Scientist: The target is SCAN domain-containing protein 3 from Ecdysozoa, possibly just one domain of it: MHCVIHRQALVAKTLPDDLREDLNFAVEVVNYVQSSALNIRLFAALCESLNADHMALLHHTEVCWLSKGNMLGRIYELREAVAEFLEQRGRRTMCRAFKSEHCQLSLAYLADIFEALNSLNLKLQGANANVMAHYDIVQSFIEKISL

The starting minibinder is: NEEDEEEKIEIAIALLKALKRSAKRTKNEKSIEMAYEITEHFIKELGLDPEIDEIFKKALKKVLKQQ

Here is the predicted structure of the unmutated complex.
């Protein structure tokens, strides 16, 4: 299972600065909402009043893509509640940044990226460890994307 | 090394899947253009071999046309 660790390290090494900053901001928002029992209860009540499908964000860990993907998906789903919560708690700078078009688009895309990384089943095993083998495998996969 | 290239290819494939999923989810042209630019930049930063990089460049354009 060393492939997952290597891919996580490579993604961390190559993640563009813009996406890294957006990811770090999302983590900051989650940490704030979960920073106290009061915040957790207030956020849950707000989610209920908005008829949201969930009443809590997911805790972020640094360890794996599954945690990042699930956390990002949840914050995006609850984005209306998060924005209103930040406003009600007086976090105006954080609220404005969260509500920005850039942040909202980045959250949606980051969630999709980490979900795809979590579900990555295509393994380019070393059995065909030459450039032609990789080329053929990539071409076959791209054809299967179905337009 | 070749192991790094294989892992870069796997990441690039995942990024293409994410772009296609994002395009279907949002249906917003501005959102799709942003995701395309970010994905293109990310794949470029991976530093893939030129032959493989060209395949992904063509695939990126193909995904955009589907939207």
């Amino acid at each position: 299972m060393h492939c997952v660790i290597h891919r996580q390290a490579l993604v961390a090494k190559t993640l563009p600065d813009d996406l890294r900053e957006d990811l770090n901001f999302a983590v900051e928002v989650v940490n704030y909402v979960q920073s106290s029992a009061l915040n957790i209860r207030l956020f849950a009540a707000l989610c209920e009043s908005l008829n949201a499908d969930h009443m809590a964000l997911l805790h972020h860990t640094e360890v794996c893509w599954l945690s990042k993907g699930n956390m990002l998906g949840r914050i995006y789903e609850l984005r209306e509640a998060v924005a209103e919560f930040l406003e009600q708690r007086g976090r105006r700078t954080m609220c404005r940044a969260f509500k920005s078009e850039h942040c909202q688009l980045s959250l949606a895309y980051l969630a999709d990226i980490f979900e795809a990384l979590n579900s990555l089943n295509l393994k380019l095993q070393g059995a065909n460890a030459n450039v032609m083998a990789h080329y053929d495998i990539v071409q076959s996969f791209i054809e299967k994307i179905s337009l | 090394n070749e192991e790094d290239e294989e892992e870069k290819i796997e990441i690039a494939i995942a990024l293409l899947k994410a772009l296609k999923r994002s395009a279907k989810r949002t249906k917003n042209e501005k959102s799709i253009e942003m995701a395309y630019e970010i994905t293109e930049h990310f794949i470029k930063e991976l530093g893939l071999d030129p032959e493989i990089d060209e395949i992904f460049k063509k695939a990126l354009k193909k995904v955009l046309k589907q939207q």

Colleague: Every structure and outcome we discuss is a model's prediction, plausible but not verified by measurement.

Scientist: Binder Ala18 rests against target Asp112 and Ile113, while Ser22, also in helix 1, grazes target Tyr109 and Asp112. Is predicted binding preserved, improved, or reduced following A18R/S22D?

Colleague: Reduced, with no reliable placement of the binder. Arginine may be too large for that spot, or aspartate may repel target Asp112; the pair doesn't reveal which.

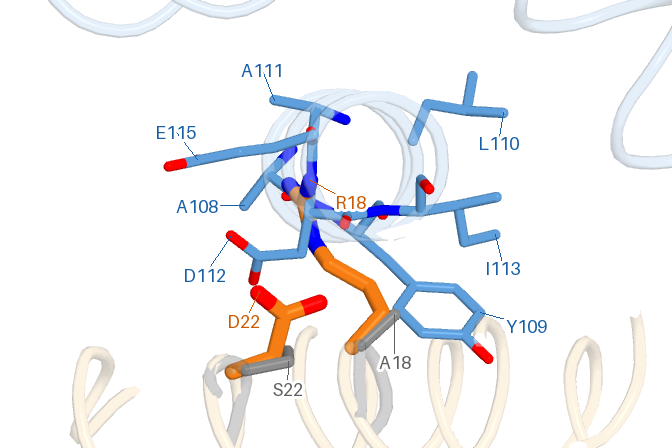
A18R/S22D laid onto the earlier pose near target Tyr109, Asp112 and Ile113, with old side chains gray, new ones orange and target residues blue. Throughout, dashed lines are the polar contacts of just the one model drawn; a bond that most other predictions lack is treated as absent in the text.

Scientist: Binder Arg21 forms salt bridges with target Asp112 and Glu115. Can you tell me whether R21A improves or worsens modelled binding?

Colleague: Neither; it looks neutral, so the starting design remains the incumbent. Alanine only brushes target Asp112, and binder Lys20 loses a hydrogen bond. Perhaps the bridges add little because water competes for those charges.

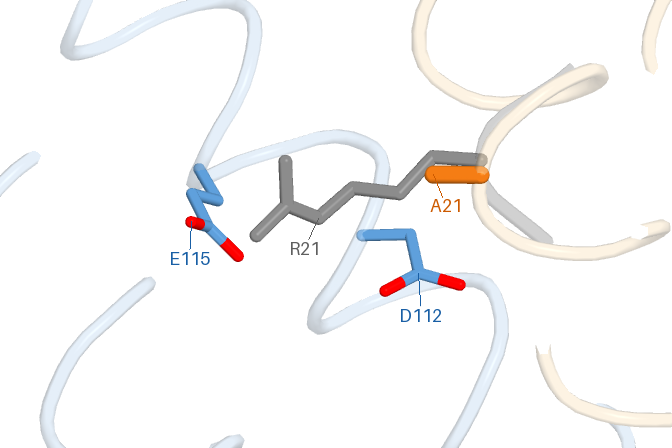
R21A beside target Asp112 and Glu115.

Scientist: Binder Ile11 lies against target Leu10 and Val11. Which better describes I11D in the predictions: a stronger binder than the incumbent, or a weaker one?

Colleague: A weaker one, without a trustworthy docked structure. Putting a charge against that hydrophobic patch probably strips away water and offers nothing in return.

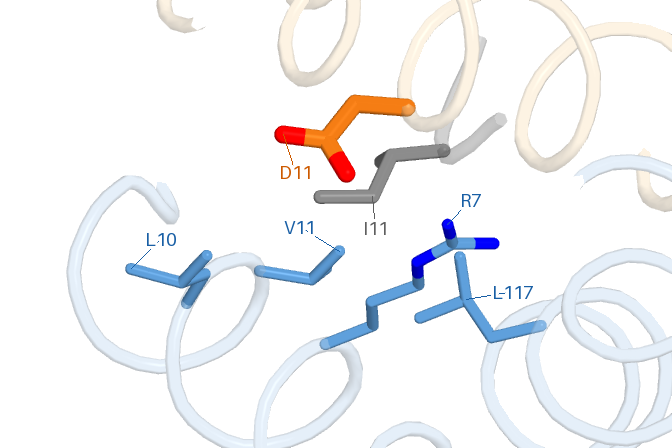
I11D near target Leu10 and Val11.

Scientist: Binder Glu7 contacts target His6 and Arg7, hydrogen-bonding to the histidine. Ile38, in helix 2, meets target Leu19 and Tyr109. What is expected of binding after E7K/I38V?

Colleague: It is reduced, and the model can't settle on an arrangement. Lysine might repel target Arg7, or the shorter valine might loosen the packing.

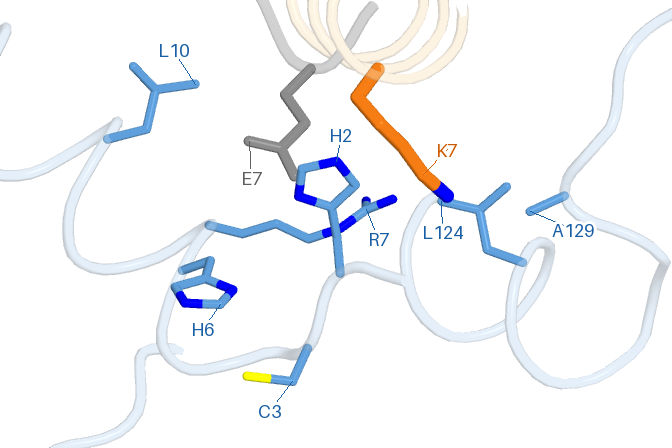
E7K near target His6 and Arg7.

Scientist: Binder Glu6 leans on target His134. Does E6N improve or worsen predicted binding?

Colleague: Neither, so the incumbent stays. Asparagine keeps that contact, and binder Ile11 now reaches target Arg7. The negative charge seems dispensable here.

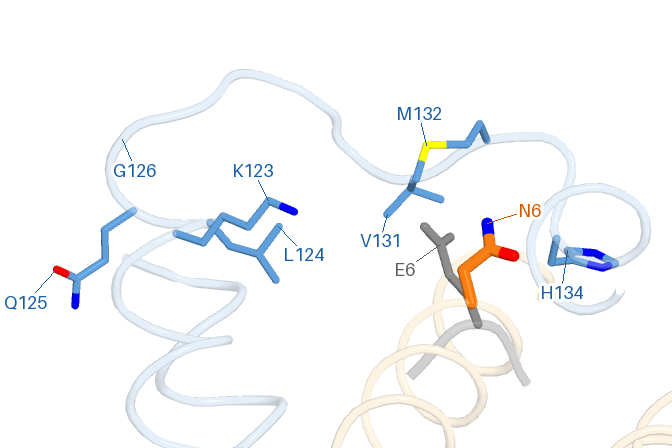
E6N beside target His134.

Scientist: Back to binder Ser22, which only skims target Tyr109 and Asp112. Is S22V modelled as a stronger binder or a weaker one?

Colleague: A stronger one, and it becomes the incumbent. Valine settles against target Tyr109, as does binder Ala18, although binder Ala35 loses that contact and Arg21 loses its bridge to target Asp112. A small hydrophobic group probably covers the aromatic ring better than a hydroxyl does.

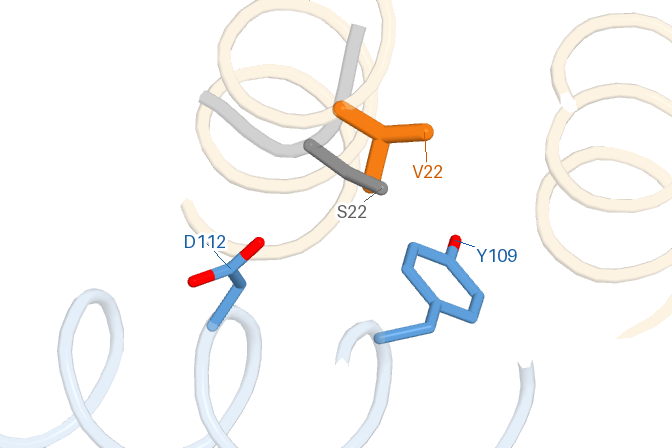
S22V beside target Tyr109 and Asp112.

Scientist: Binder Ile9 now touches target Leu124, His134 and Val138, and binder Leu15 touches target Ile113. Does I9F/L15F preserve, improve, or reduce computed binding?

Colleague: It reduces it sharply, leaving no credible binding geometry. Either rigid ring could be too bulky for a site fitted to an aliphatic side chain.

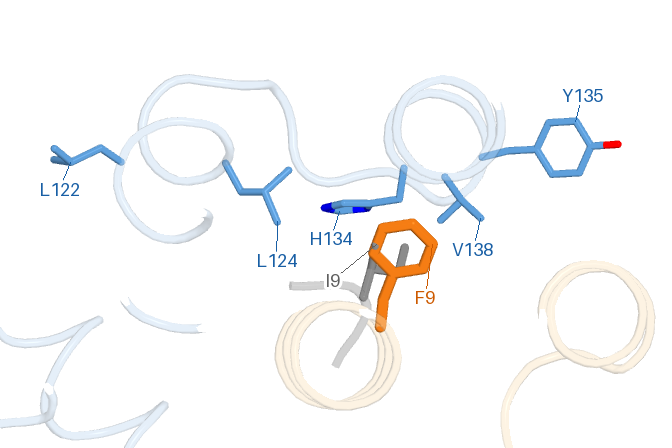
I9F near target Leu124, His134 and Val138.

Scientist: Binder Lys62, in helix 3, makes only glancing contact with target Ser146. Does the model say K62M helps or hurts binding?

Colleague: It hurts badly, and the binder's position becomes uncertain. So slight an original contact doesn't explain a loss that large.

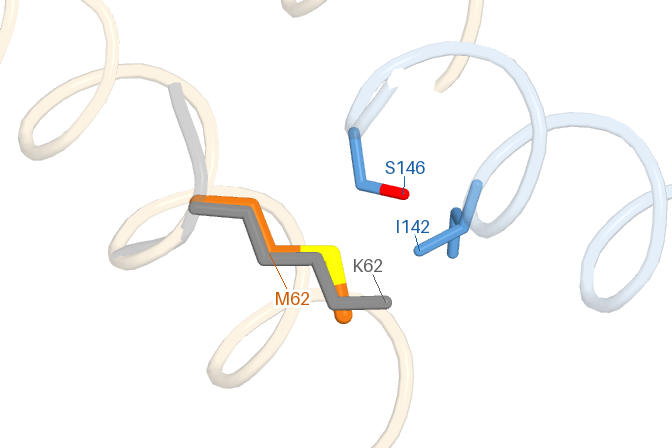
K62M near target Ile142 and Ser146.

Scientist: Binder Ile38 sits against target Leu19 and Tyr109, and binder Ile55 against target Tyr135 and Val138. Is I38V/I55K predicted to bind more strongly or more weakly?

Colleague: More weakly. Valine keeps both partners, but lysine leaves its patch and just grazes target Ser146, while binder Phe56 moves from target Val138 to Ile145. Lost hydrophobic cover by helix 3 is a plausible cause, though I38V appears in both this and an earlier weaker variant and may contribute.

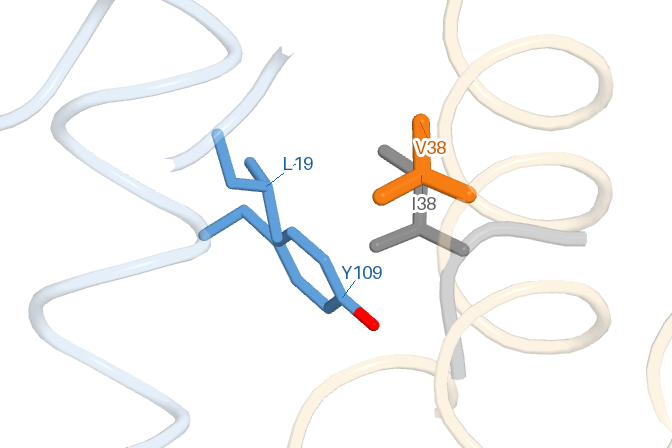
I38V beside target Leu19 and Tyr109.

Scientist: Binder Glu10 bridges to target Arg7 and touches target Leu120 and Leu124. Binder Lys30 has no lasting partner. How does modelled binding fare with E10R/K30R?

Colleague: It is preserved, and the incumbent stands. Binder Arg10 sits near the like charge of target Arg7, but retains Leu120 and hydrogen-bonds to the backbone of Leu122. Binder Arg30 bridges to target Glu101. Gains and losses may cancel.

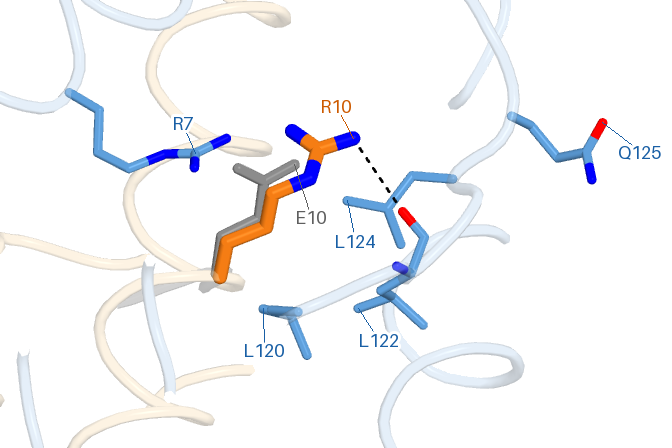
E10R among target Arg7, Leu120 and Leu122.

Scientist: Binder Phe42, in helix 2, covers target Thr14, Leu15, Pro16 and Leu19. Does F42M improve or worsen predicted binding?

Colleague: Improves it, so the mutation joins S22V in the incumbent. Methionine keeps all those partners except Leu19. Binder Met34, Ala35 and Ile38 gain contacts with target Ser106, Tyr109 and Pro16, respectively. A slimmer, flexible side chain may let the whole helix seat better.

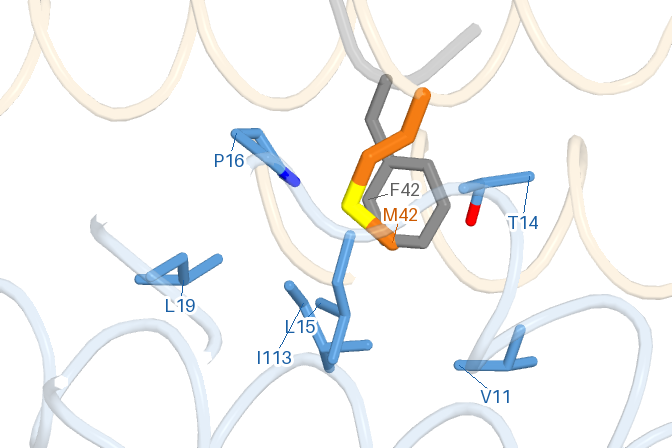
F42M beside target Thr14, Leu15, Pro16 and Leu19.

Scientist: Binder Glu7 now touches target His6 and forms a salt bridge with target Arg7. Is E7A expected to be stronger or weaker?

Colleague: Neither; its computed binding is equivalent, and it isn't kept. Alanine rests against target His2, with a backbone hydrogen bond. Here too, a salt bridge appears expendable.

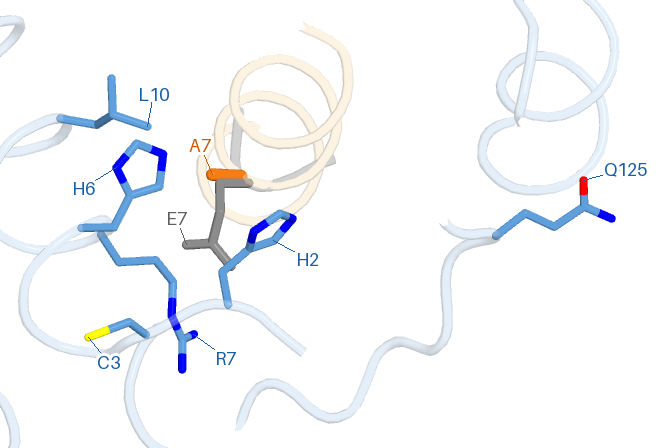
E7A near target His2, His6 and Arg7.

Scientist: Binder Ala14 touches target Ala116 and Leu117, and binder Ala35 contacts target Tyr109, including through a backbone hydrogen bond. Is predicted binding preserved, improved, or reduced following A14I/A35F?

Colleague: Greatly improved, and both mutations enter the incumbent. Isoleucine spans target Ile113, Ala116, Leu117 and Leu120, while phenylalanine lies against target Leu105, Ser106 and Tyr109. The alanines probably left hydrophobic space unfilled, though I can't divide the credit between the mutations.

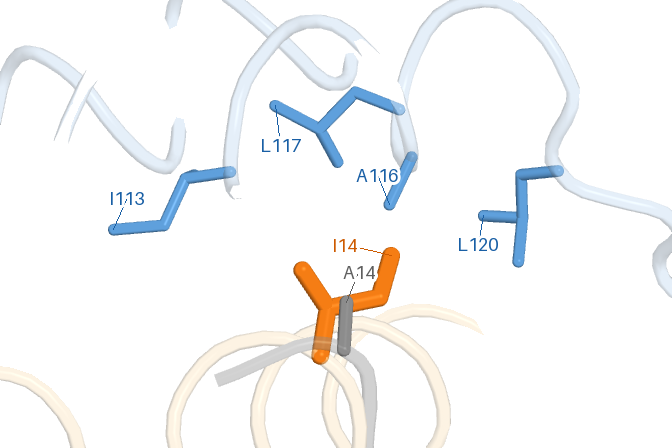
A14I among target Ile113, Ala116, Leu117 and Leu120.

Scientist: In this incumbent, binder Glu6 lies along target Leu124 and Gln125 and hydrogen-bonds to their backbone. Does E6R help or harm modelled binding?

Colleague: Neither; it looks neutral and isn't adopted. Arginine gives up those bonds and leans on target His134. Tolerance of charge reversal suggests an undemanding position at the rim.

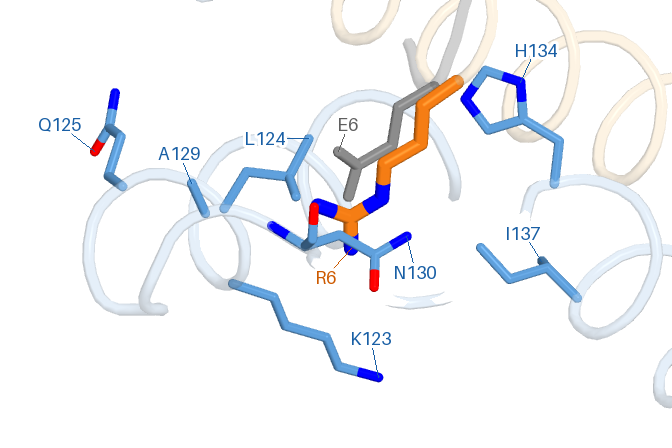
E6R near target Leu124, Gln125 and His134.

Scientist: Binder Glu7 now hydrogen-bonds to target His2 and touches target Arg7. Binder Asn28, in a loop, hydrogen-bonds to target Glu101. Is E7A/N28S a stronger or weaker binder in the model?

Colleague: Neither, so the incumbent holds. Alanine still touches target Arg7, and serine hardly reaches Glu101. Binder Asp4 and Glu10 gain polar contacts with target His6 and Arg7, which may compensate.

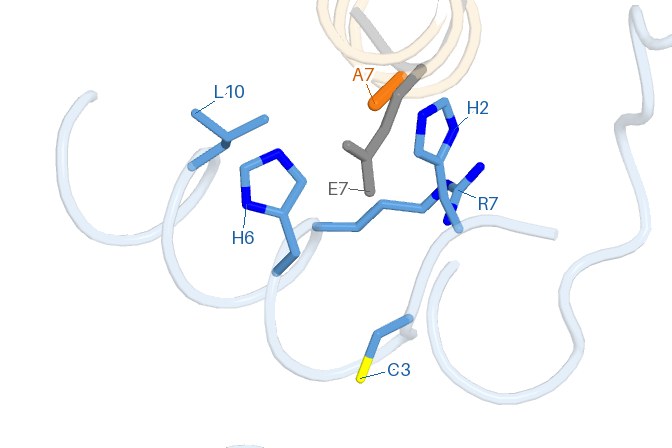
E7A beside target His2 and Arg7.

Scientist: Binder Ile9 contacts target His134 and Val138. Binder Arg25 touches target Leu105 and Ala108, hydrogen-bonds to Tyr76 and bridges to Asp112. What happens to predicted binding with I9V/R25K?

Colleague: It is preserved, with no change of incumbent. Valine just brushes target Val138, and lysine keeps only Ala108. Binder Val22 gains target Leu105, but the contacts don't fully explain why those losses cost so little.

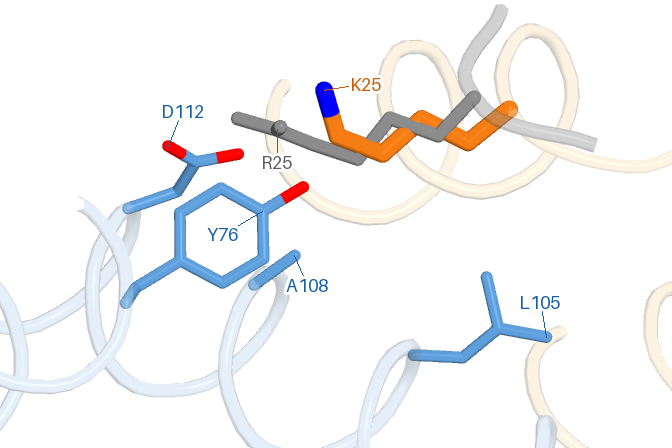
R25K near target Tyr76, Leu105, Ala108 and Asp112.

Scientist: Binder Asp4 hydrogen-bonds to target His2. Does D4E improve or worsen computed binding?

Colleague: Neither, and we keep the incumbent. The longer glutamate finds no stable partner, so that bond near the chain ends probably contributes little.

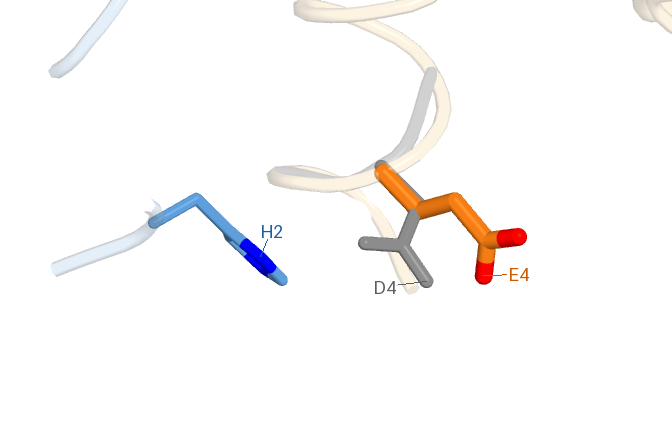
D4E near target His2.

Scientist: Binder Glu10 rests on target Leu120, and binder Met34 scarcely meets target His102. Is E10M/M34S predicted to be stronger or weaker?

Colleague: Neither; it comes out level and isn't kept. Methionine holds target Leu120, serine has no regular partner, and the binder shifts, losing contact between its Lys17 and target Phe141. Position 10 may simply need a long side chain to lie against the leucine.

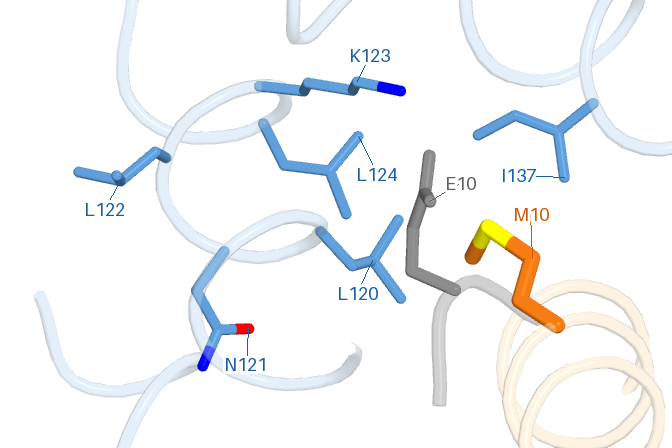
E10M beside target Leu120.

Scientist: Back to binder Glu6 and its hydrogen bonds to the backbone of target Leu124 and Gln125. Is modelled binding preserved, improved, or reduced following E6D?

Colleague: Preserved, so the incumbent stays. Aspartate hydrogen-bonds to target His134 instead, and binder Ile55 loses target Ile142. Position 6 again seems able to swap partners freely.

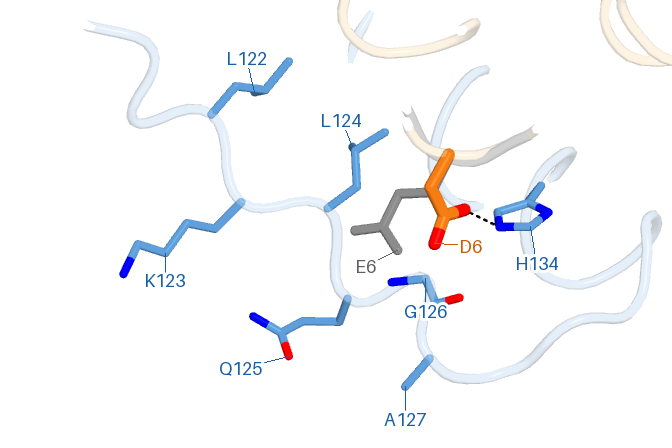
E6D near target Leu124, Gln125 and His134.

Scientist: Which design is best overall?

Colleague: The one carrying A14I/S22V/A35F/F42M, with a confidently modelled interface and predicted binding far better than at the start: NEEDEEEKIEIAIILLKALKRVAKRTKNEKSIEMFYEITEHMIKELGLDPEIDEIFKKALKKVLKQQ

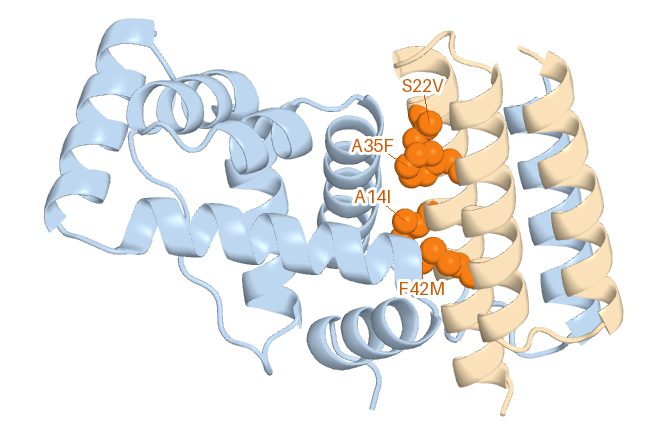
The final complex, with the target pale blue, the binder pale orange and side chains that differ from the start shown as orange spheres.

Scientist: So what does this target want from a binder?

Colleague: The predictions favor well-fitted hydrophobic side chains. On the binder's first helix, that means Ile11 against target Leu10 and Val11, Ile14 against target Ile113, Leu117 and Leu120, and a small Val22 on target Tyr109. On the second, it means aromatic Phe35 by target Leu105 and Tyr109, and flexible Met42 over target Thr14 to Pro16. Ile14 and Phe35 are supported only as a pair. Binder Ile38, and Ile55 by target Tyr135, are safest retained.

The polar positions look more forgiving. Binder positions 4, 6, 7, 10, 21, 25 and 28 each accept a substitution with little predicted effect, even when a hydrogen bond or salt bridge disappears.

The predictions argue against aspartate at binder position 11 and, for unclear reasons, methionine at 62. With less certainty about the individual mutations, they also disfavor charges at 18, 22 and 55, lysine at 7, and aromatic rings at 9 and 15. Extra bulk seems useful only where the target leaves room for it.